# Swapping side chains on a nanobody against a putative endonuclease

Picture a leucine near the end of a small protein, set in a helix with a methionine beside it. That leucine was the landmark of our site, and the protein, our target, was a putative endonuclease from Bacteroidota. The binder was a nanobody of 119 residues.

The target sequence, possibly one domain of the full protein: MKHFVYILYSELHDKYYKGYSTAPYKRLEQHNTGESRYTRTFLPWIIVYLELLPDKTSALKREKSLKKYAKNQIKALMLSPKKNLN

The starting nanobody: QVQLQESGGGLVQAGGSLRLSCAASGFTFSTLNMGWYRQAPGKEREFVAAIVPYGFTVYADSVKGRFTISRDNAKNTVYLQMNSLKPEDTAVYYCAAKVVTEDDVGDYWGQGTQVTVSS

Co-folded model of the target and the binder:
Amino acid sequence: MKHFVYILYSELHDKYYKGYSTAPYKRLEQHNTGESRYTRTFLPWIIVYLELLPDKTSALKREKSLKKYAKNQIKALMLSPKKNLN
Amino acid sequence: QVQLQESGGGLVQAGGSLRLSCAASGFTFSTLNMGWYRQAPGKEREFVAAIVPYGFTVYADSVKGRFTISRDNAKNTVYLQMNSLKPEDTAVYYCAAKVVTEDDVGDYWGQGTQVTVSS
Repeated sequence: MKHFVYILYSELHDKYYKGYSTAPYKRLEQHNTGESRYTRTFLPWIIVYLELLPDKTSALKREKSLKKYAKNQIKALMLSPKKNLN
Repeated sequence: QVQLQESGGGLVQAGGSLRLSCAASGFTFSTLNMGWYRQAPGKEREFVAAIVPYGFTVYADSVKGRFTISRDNAKNTVYLQMNSLKPEDTAVYYCAAKVVTEDDVGDYWGQGTQVTVSS
């Protein structure tokens, strides 16, 4: 089972939303059909960040950390490759 | 594996322009967040610009209004148009990709292309 953290962006409202899911594109569809109280206020959403974590515990810790990120930090994450340049 | 190949770097005078290209291969291009980082000597790698598969673009504040990122899905290529270049833009520019699918998740880098802006 894969464990993802994801970030959604609403271009119309300039909002970011951070979440955890084992099926982030299915979860995106649920958000965009208005199934969640908060996110239905800011439709439509797109996925702008997706990260695979080894287990649920590490994914939830990562989600909590990402919720503290400012918009400039979120923008940098969209490419956040981990590979050393050397 | 994704393979990324940058081109278009070089020496240019301040106020000039360059266009960087990054050709991607090894998987479906339309599933990539693509973009550019840069690293000046002695500094940390710095985000420059990104473009997601459906065309949403993001820029670092230091380049906003001067740089434009675009993608050509038919050529599997991302472009960075750099205008009004400043000596502070001097760096090695790295193309980067992040796979944004549930079936394949990975982070990839190109080897870099040098951009030198003389004052």

Every structure and every change in binding here came from computation, with nothing measured at the bench. Residues were numbered straight along each chain, without an antibody numbering scheme. Each trial was made on the best design so far, which I'll call the baseline.

## Arginine in place of Glu102

We began in the binder's CDR3, reversing a charge with arginine in place of Glu102. The starting design had no reliable position on the target, so I can't say what the glutamate touched. Predicted affinity following the swap turned out lower. The variant couldn't be placed reliably either, leaving no contacts to explain the result, and the start remained our baseline.

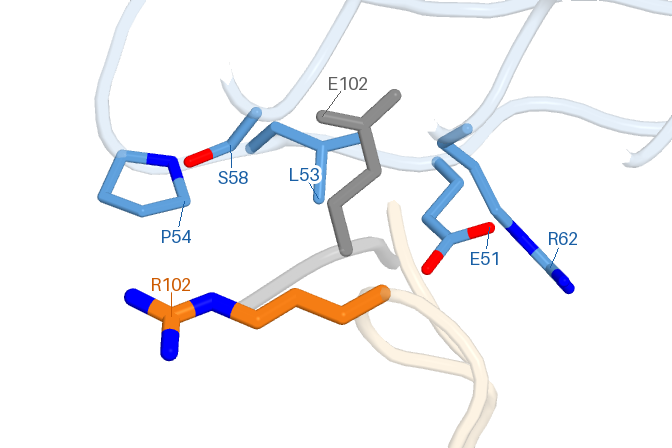
Arginine (orange) in place of Glu102 (gray), with the old binder laid onto the new pose and target residues including Glu51, Ser58 and Arg62 in blue. Each close-up shows one of several predicted models, with close polar atoms joined by dashes; the text counts only contacts that most of the models share.

## Phenylalanine in place of Val58

Next came CDR2, with phenylalanine in place of Val58, whose partners were likewise unknown. Introduced into this binder, the swap was a large improvement for predicted binding, and it became the baseline. The nanobody now took a well-defined pose, with the ring against the target's Tyr9, Lys75 and Met78. An aromatic ring, a lysine's hydrocarbon stem and a methionine make good company for phenylalanine, which probably bridged a space that valine was too short to fill.

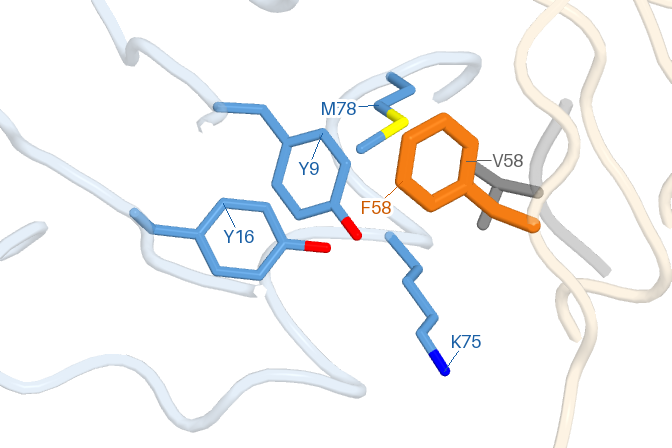
Phenylalanine in place of Val58, with the target's Tyr9, Tyr16, Lys75 and Met78.

## Serine in place of Phe58

What about serine in place of Phe58, the ring lying against the target's Tyr9, Lys75 and Met78? This variant was one to drop, predicted to bind far worse. Serine touched Lys75 and hydrogen-bonded to its backbone, but reached neither Tyr9 nor Met78. The binder's Phe56 took up those partners and abandoned the target's Glu11 and Ile46. Apparently neither the hydrogen bond nor the rearrangement made up for the missing ring.

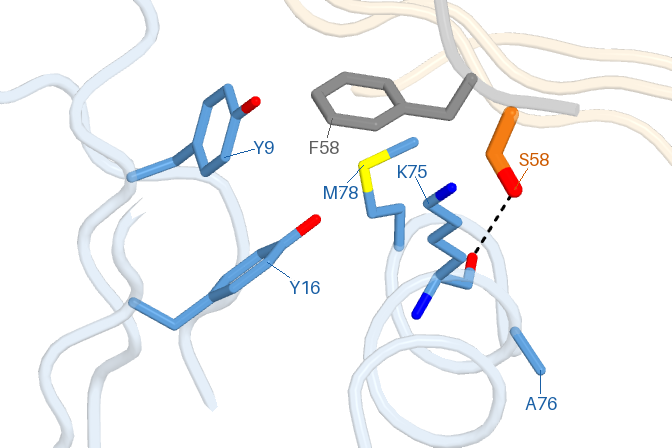
Serine in place of Phe58, with target residues including Tyr9, Lys75 and Met78.

## Asparagine in place of Lys98

Back in CDR3, we had asparagine in place of Lys98, which rested against the target's Tyr49 and Met78. Compared with the baseline, the swap was predicted to reduce affinity sharply, and it was discarded. No trustworthy pose remained. Lysine offers a long run of carbon as well as a charge, and short, polar asparagine probably couldn't supply that reach.

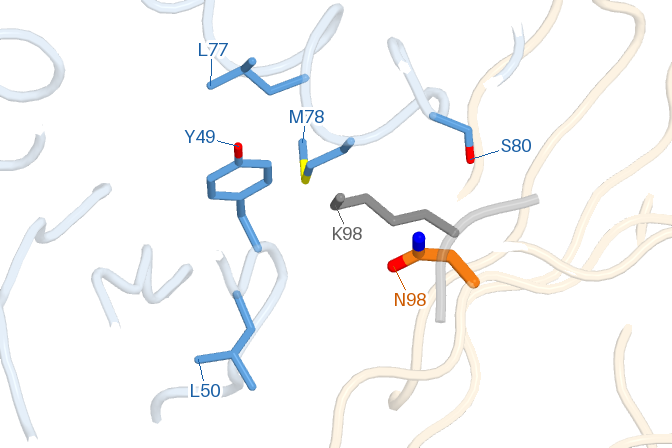
Asparagine in place of Lys98, with target residues including Tyr49, Leu50 and Met78.

## Aspartate in place of Gly35

In CDR1 came aspartate in place of Gly35, which only grazed the target's Leu79. Checked in silico, this looked like a major downgrade, so glycine stayed. The binder's placement became uncertain. My reading is that there was little room here, and that burying a carboxylate beside a leucine added to the cost.

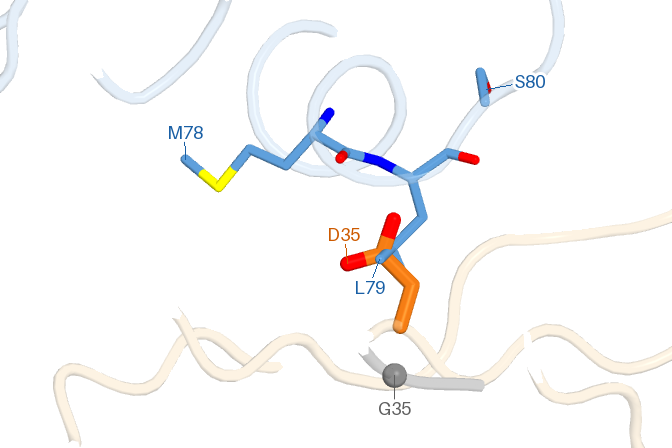
Aspartate in place of Gly35, laid onto the earlier pose beside the target's Met78, Leu79 and Ser80.

## Tryptophan in place of Ala96

Then came tryptophan in place of Ala96, a CDR3 residue that also brushed the target's Leu79. Computed affinity following the swap turned out far lower, and alanine stayed. The indole did meet the target's Leu79 and Pro81, but the whole binder moved. Its Tyr37 and Phe58 found new contacts, while its Phe47 lost the target's Lys75 and Ala76, and its Ala50 lost Leu79. The bulky ring seems to have pushed its neighbors out of a better fit.

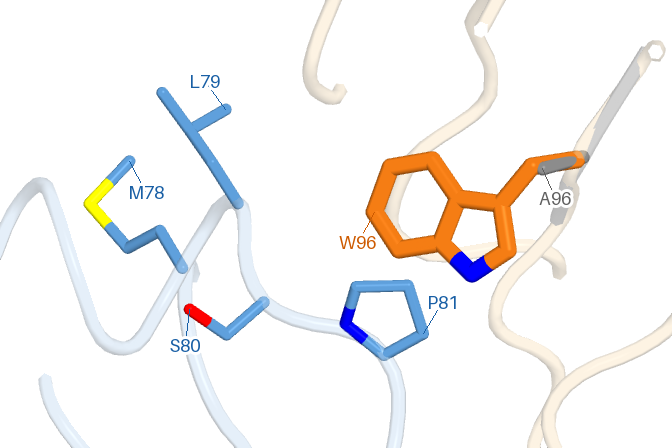
Tryptophan in place of Ala96, with the old binder laid onto the new pose and the target's Met78, Leu79, Ser80 and Pro81.

## Arginine in place of Asn33, asparagine in place of Phe56

This trial paired arginine in place of Asn33, in CDR1, with asparagine in place of Phe56, in CDR2. Asn33 hydrogen-bonded to the target backbone at Val48 and Met78, while Phe56 leaned on the target's Glu11 and Ile46. Introduced together, the swaps were a severe setback for predicted binding and were dropped. The variant had no dependable pose. Lost backbone bonds, lost nonpolar contact or both could have been responsible.

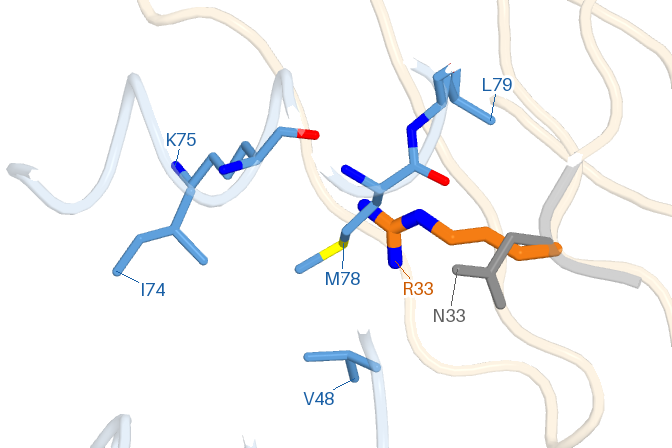
Arginine in place of Asn33, laid onto the earlier pose with target residues including Val48, Met78 and Leu79.

## Glutamine in place of Lys98

Next we had glutamine in place of Lys98, the CDR3 residue lying along the target's Tyr49 and Met78. The glutamine variant was a reject, expected to bind far worse. Its position on the target was unresolved. Being a carbon longer than asparagine was no rescue, which suggested a need for lysine's full length, its charge or both.

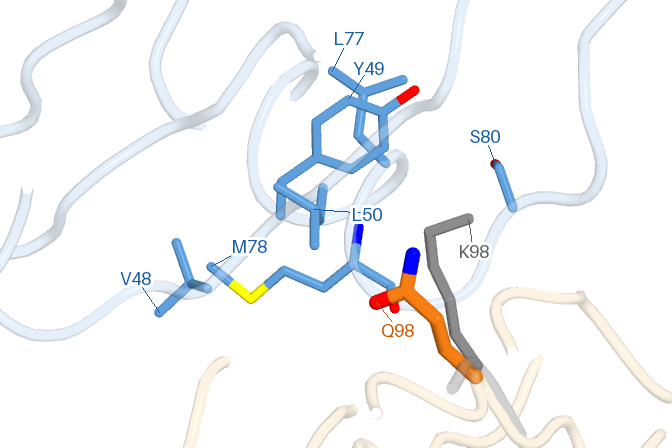
Glutamine in place of Lys98, laid onto the earlier pose with target residues including Tyr49, Leu50 and Met78.

## Aspartate in place of Phe56

Now consider aspartate in place of Phe56, the CDR2 ring touching the target's Glu11 and Ile46. Against the baseline, this swap was predicted to weaken binding greatly, and it wasn't kept. No convincing pose emerged. An acid here would have faced both a like charge and a greasy isoleucine, a plausible reason for the loss.

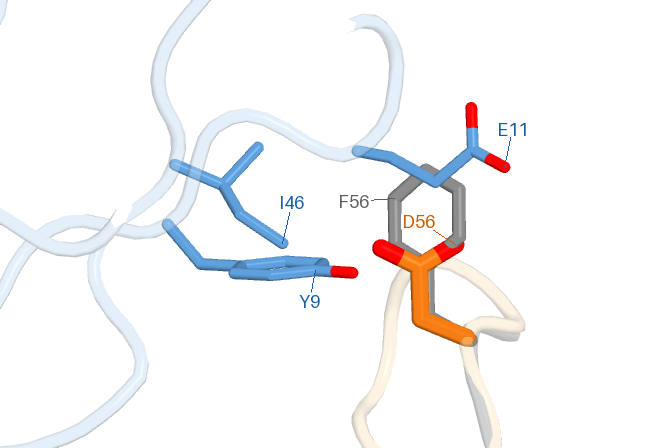
Aspartate in place of Phe56, laid onto the earlier pose beside the target's Tyr9, Glu11 and Ile46.

## Valine in place of Phe56

At the same spot, facing the target's Glu11 and Ile46, came valine in place of Phe56. In the calculations it looked like an upgrade, and it joined the baseline. Valine kept those partners and added the target's Tyr9. Elsewhere, the binder's Phe58 reached the target's Val48, and the binder's Asp107 met the target's Ser80. A more compact nonpolar side chain may have let the surrounding surfaces settle together.

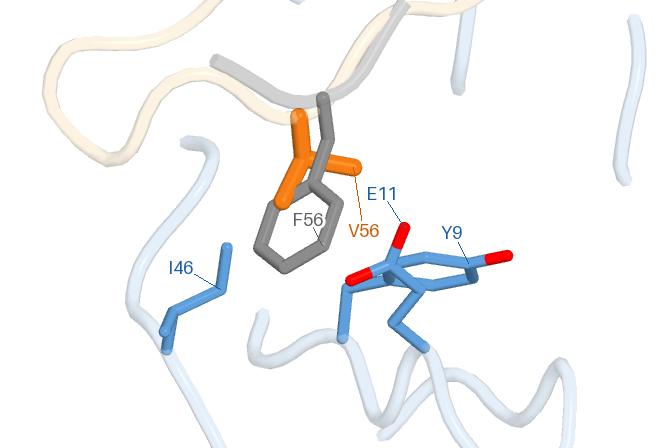
Valine in place of Phe56, with the target's Tyr9, Glu11 and Ile46.

## Glutamine in place of Tyr54, serine in place of Asp107

Here CDR2 received glutamine in place of Tyr54, which touched the target's Ile46, and CDR3 received serine in place of Asp107, which touched the target's Ser80 and Pro81. Modelled affinity following these swaps came out higher, and both were carried forward. Glutamine still met Ile46, while serine only skimmed the target from Leu79 to Pro81. The binder's Lys98 gained a hydrogen bond to the target's Leu50 backbone and contact with Leu79, and the binder's Val105 settled against Leu50. CDR3 may have seated better, though neither swap could take the credit alone.

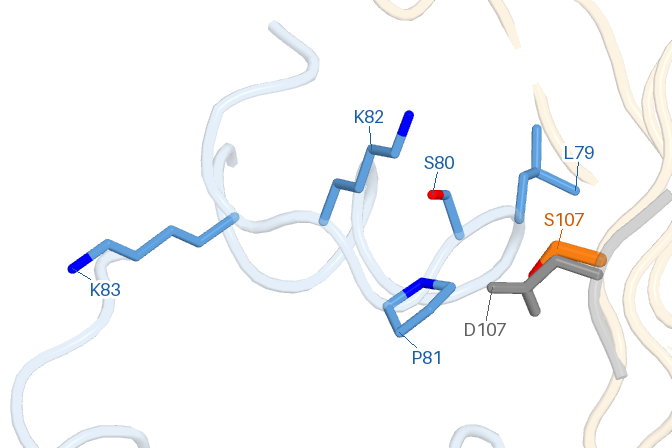
Serine in place of Asp107, with target residues including Leu79, Ser80 and Pro81.

## Lysine in place of Phe58, aspartate in place of Tyr59

Then CDR2 neighbors changed together, with lysine in place of Phe58 and aspartate in place of Tyr59. The phenylalanine sat among the target's Tyr9, Lys75 and Met78, and the tyrosine's backbone hydrogen-bonded to Lys75. In this binder, the pair was a heavy setback for computed binding, and the baseline stood. The pose was no longer credible. I would suspect the loss of the ring, given the earlier serine result there, though this trial couldn't separate the swaps.

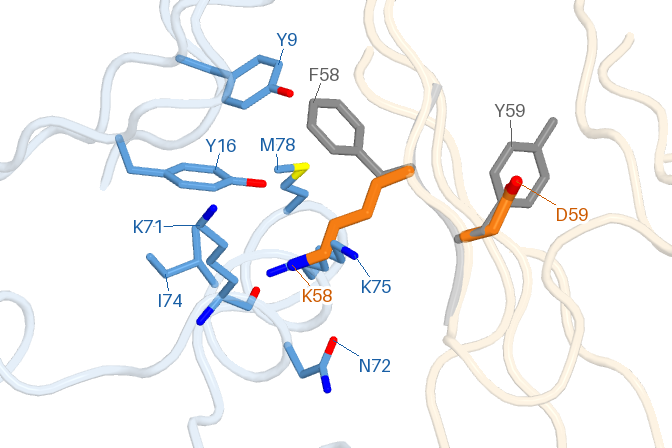
Lysine in place of Phe58 and aspartate in place of Tyr59, laid onto the earlier pose with target residues including Tyr9, Lys75 and Met78.

## Serine in place of Thr101, aspartate in place of Ser107

Within CDR3, serine in place of Thr101 came with aspartate in place of Ser107. Both old residues touched the target lightly, the threonine at Phe4, Tyr25 and Leu50, and the serine from Leu79 to Pro81. The variant offered no real predicted gain or loss, so it wasn't adopted. The new serine kept threonine's light contacts, and the restored aspartate lay against Pro81. The binder's Glu44 gained a hydrogen bond to the target's Asn86, while the binder's Val105 lost Leu50, changes that may have offset each other.

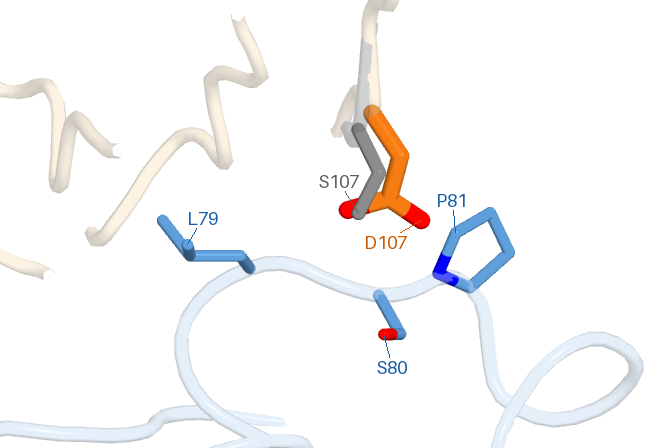
Aspartate in place of Ser107, with the target's Leu79, Ser80 and Pro81.

## Tyrosine in place of Leu32, glycine in place of Val99

This trial put tyrosine in place of Leu32, in CDR1, and glycine in place of Val99, in CDR3. Neither old residue had a lasting contact with the target. Compared with the baseline, the pair was predicted to enhance affinity, and both swaps were kept. Tyrosine found no regular partner either, and glycine just brushed the target's Leu50. Next door, the binder's Val100 traded the target's Leu50 for Tyr49. The contacts didn't really explain the gain, and either swap might have acted through loop shape.

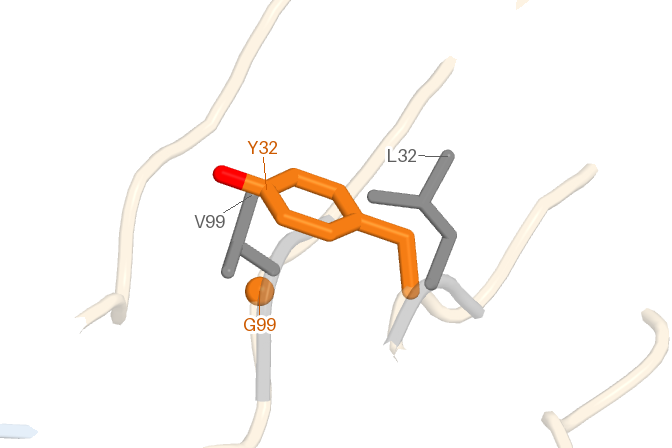
Glycine in place of Val99 and tyrosine in place of Leu32, with no target residue close enough to be drawn.

## Proline in place of Val56

We returned to CDR2 with proline in place of Val56, which contacted the target's Tyr9, Glu11 and Ile46. Checked computationally, it looked like a wash, and valine stayed. Proline held Glu11 and Ile46 without Tyr9, suggesting that compact nonpolar bulk mattered more here than reaching the tyrosine.

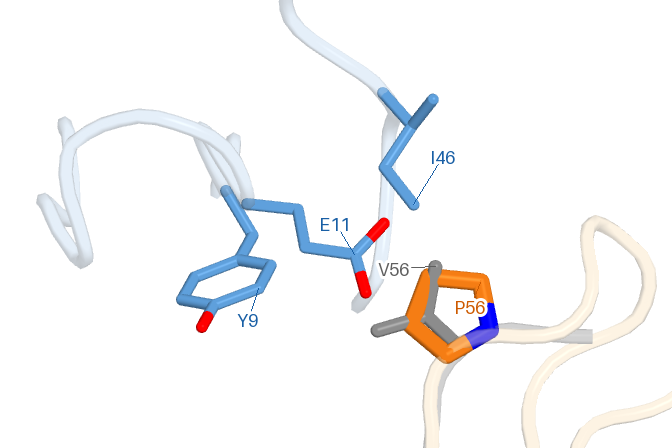
Proline in place of Val56, with the target's Tyr9, Glu11 and Ile46.

## Aspartate in place of Tyr59

What about aspartate in place of Tyr59 on its own? Recall that this CDR2 tyrosine bonded to the target's Lys75 through its backbone. Predicted affinity following the swap turned out essentially unchanged, and tyrosine remained. Aspartate made the same bond, presumably because the side chain played no part in it. That pointed to lysine in place of Phe58 as the main trouble in the earlier pair.

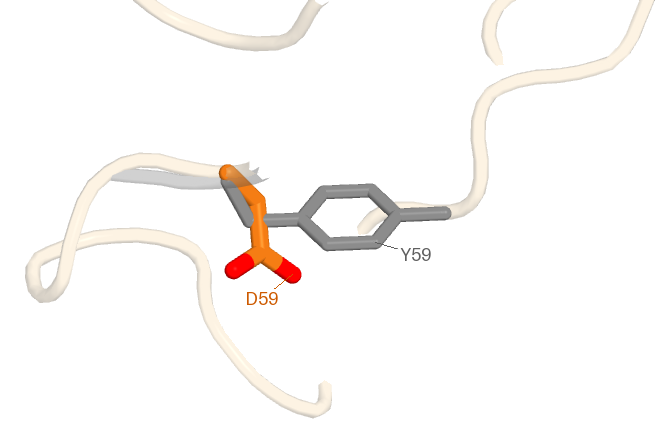
Aspartate in place of Tyr59, with no target residue near enough to appear.

## Isoleucine in place of Val56

Next was isoleucine in place of Val56, adding a carbon to the CDR2 side chain that met the target's Tyr9, Glu11 and Ile46. Introduced into this binder, it was about neutral for modelled binding, so we kept valine. Like proline, isoleucine touched Glu11 and Ile46. The position seemed to accept various aliphatic shapes of modest size.

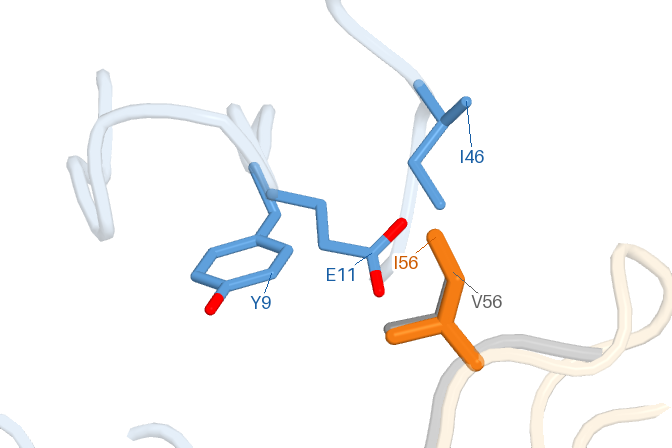
Isoleucine in place of Val56, with the target's Tyr9, Glu11 and Ile46.

## Isoleucine in place of Gly35, arginine in place of Val100

This trial combined isoleucine in place of Gly35, in CDR1, with arginine in place of Val100, in CDR3. The glycine grazed the target's Leu79, while the valine leaned on the target's Tyr49 and bonded through its own backbone to Tyr25. The variant was one to discard, predicted to bind far worse.

Arginine preserved valine's contacts, reached the target's Leu50 and bonded to the target backbone at Val48, while isoleucine scarcely met the target's Met78. But the pose had moved. The binder's Asn33 and Tyr37 lost their bonds to the target backbone at Met78 and Ala76 respectively, although Tyr37 found others. Crowding at position 35 would fit the earlier aspartate result, but arginine may have contributed.

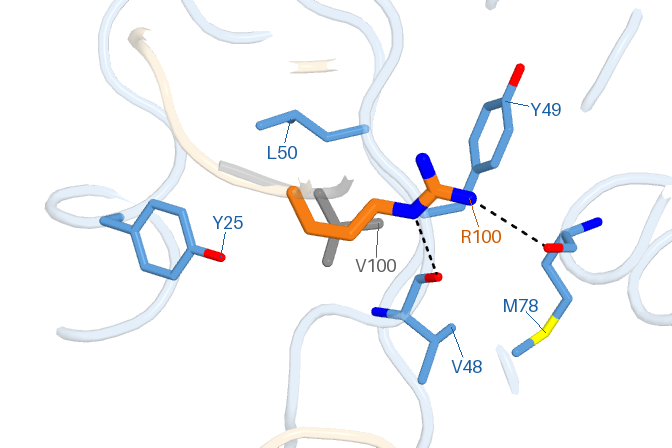
Arginine in place of Val100, with target residues including Tyr25, Val48, Tyr49 and Leu50.

## Valine in place of Ala50

In CDR2 came valine in place of Ala50, whose methyl group rested on the target's Leu79. Compared with the baseline, the swap was predicted to roughly preserve affinity, and alanine stayed. Valine touched the target's Met78 as well as Leu79. There was apparently room for a little more bulk, but no reward for it.

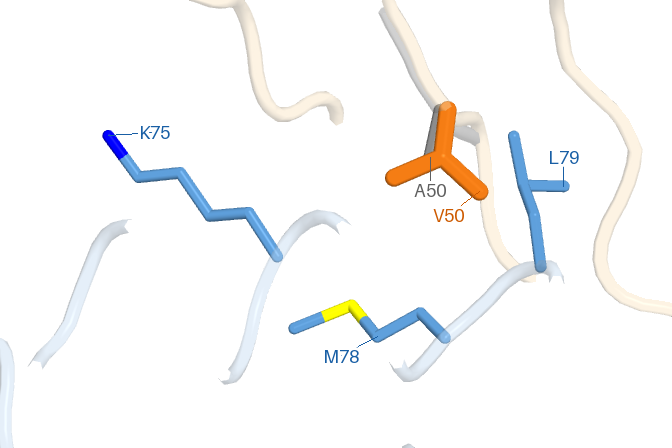
Valine in place of Ala50, with the target's Lys75, Met78 and Leu79.

## What this target asked of a binder

The best design carried tyrosine in place of Leu32, glutamine in place of Tyr54, valine in place of Phe56, phenylalanine in place of Val58, glycine in place of Val99 and serine in place of Asp107. It was predicted to bind far better than the start, with a confidently modelled interface.

Its sequence: QVQLQESGGGLVQAGGSLRLSCAASGFTFSTYNMGWYRQAPGKEREFVAAIVPQGVTFYADSVKGRFTISRDNAKNTVYLQMNSLKPEDTAVYYCAAKGVTEDDVGSYWGQGTQVTVSS

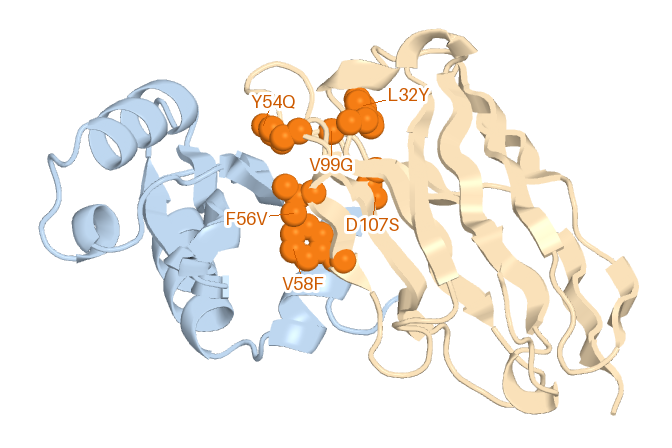
The whole final complex, with the target in pale blue, the binder in pale orange and the side chains that differ from the start as orange spheres.

So what did the predictions favor? Go back to our leucine, the target's Leu79. The binder surrounded it with the framework aromatics Tyr37 and Phe47 and the small side chains of Ala50 and Ala96. Nearby, the clearest preferences were for phenylalanine at binder position 58, against the target's Tyr9, Lys75 and Met78, and for lysine at binder position 98, lying along the target's Met78, Leu79 and Pro81. At binder position 56 they favored a modest aliphatic residue, with valine, proline and isoleucine about equal.

Hydrogen bonds involving the backbone completed the modelled interface. The binder's Asn33 reached the target's Val48 and Met78, its Tyr59 reached Lys75, and its Val100 and Glu102 reached Tyr25.

The predictions went against polar replacements at binder position 58, an acid at 56, shorter amides at 98 and, in the starting design, arginine at 102. They also favored keeping binder positions 35 and 96 small, since variants with bulk there gained new contacts but shifted the pose and were expected to bind far worse.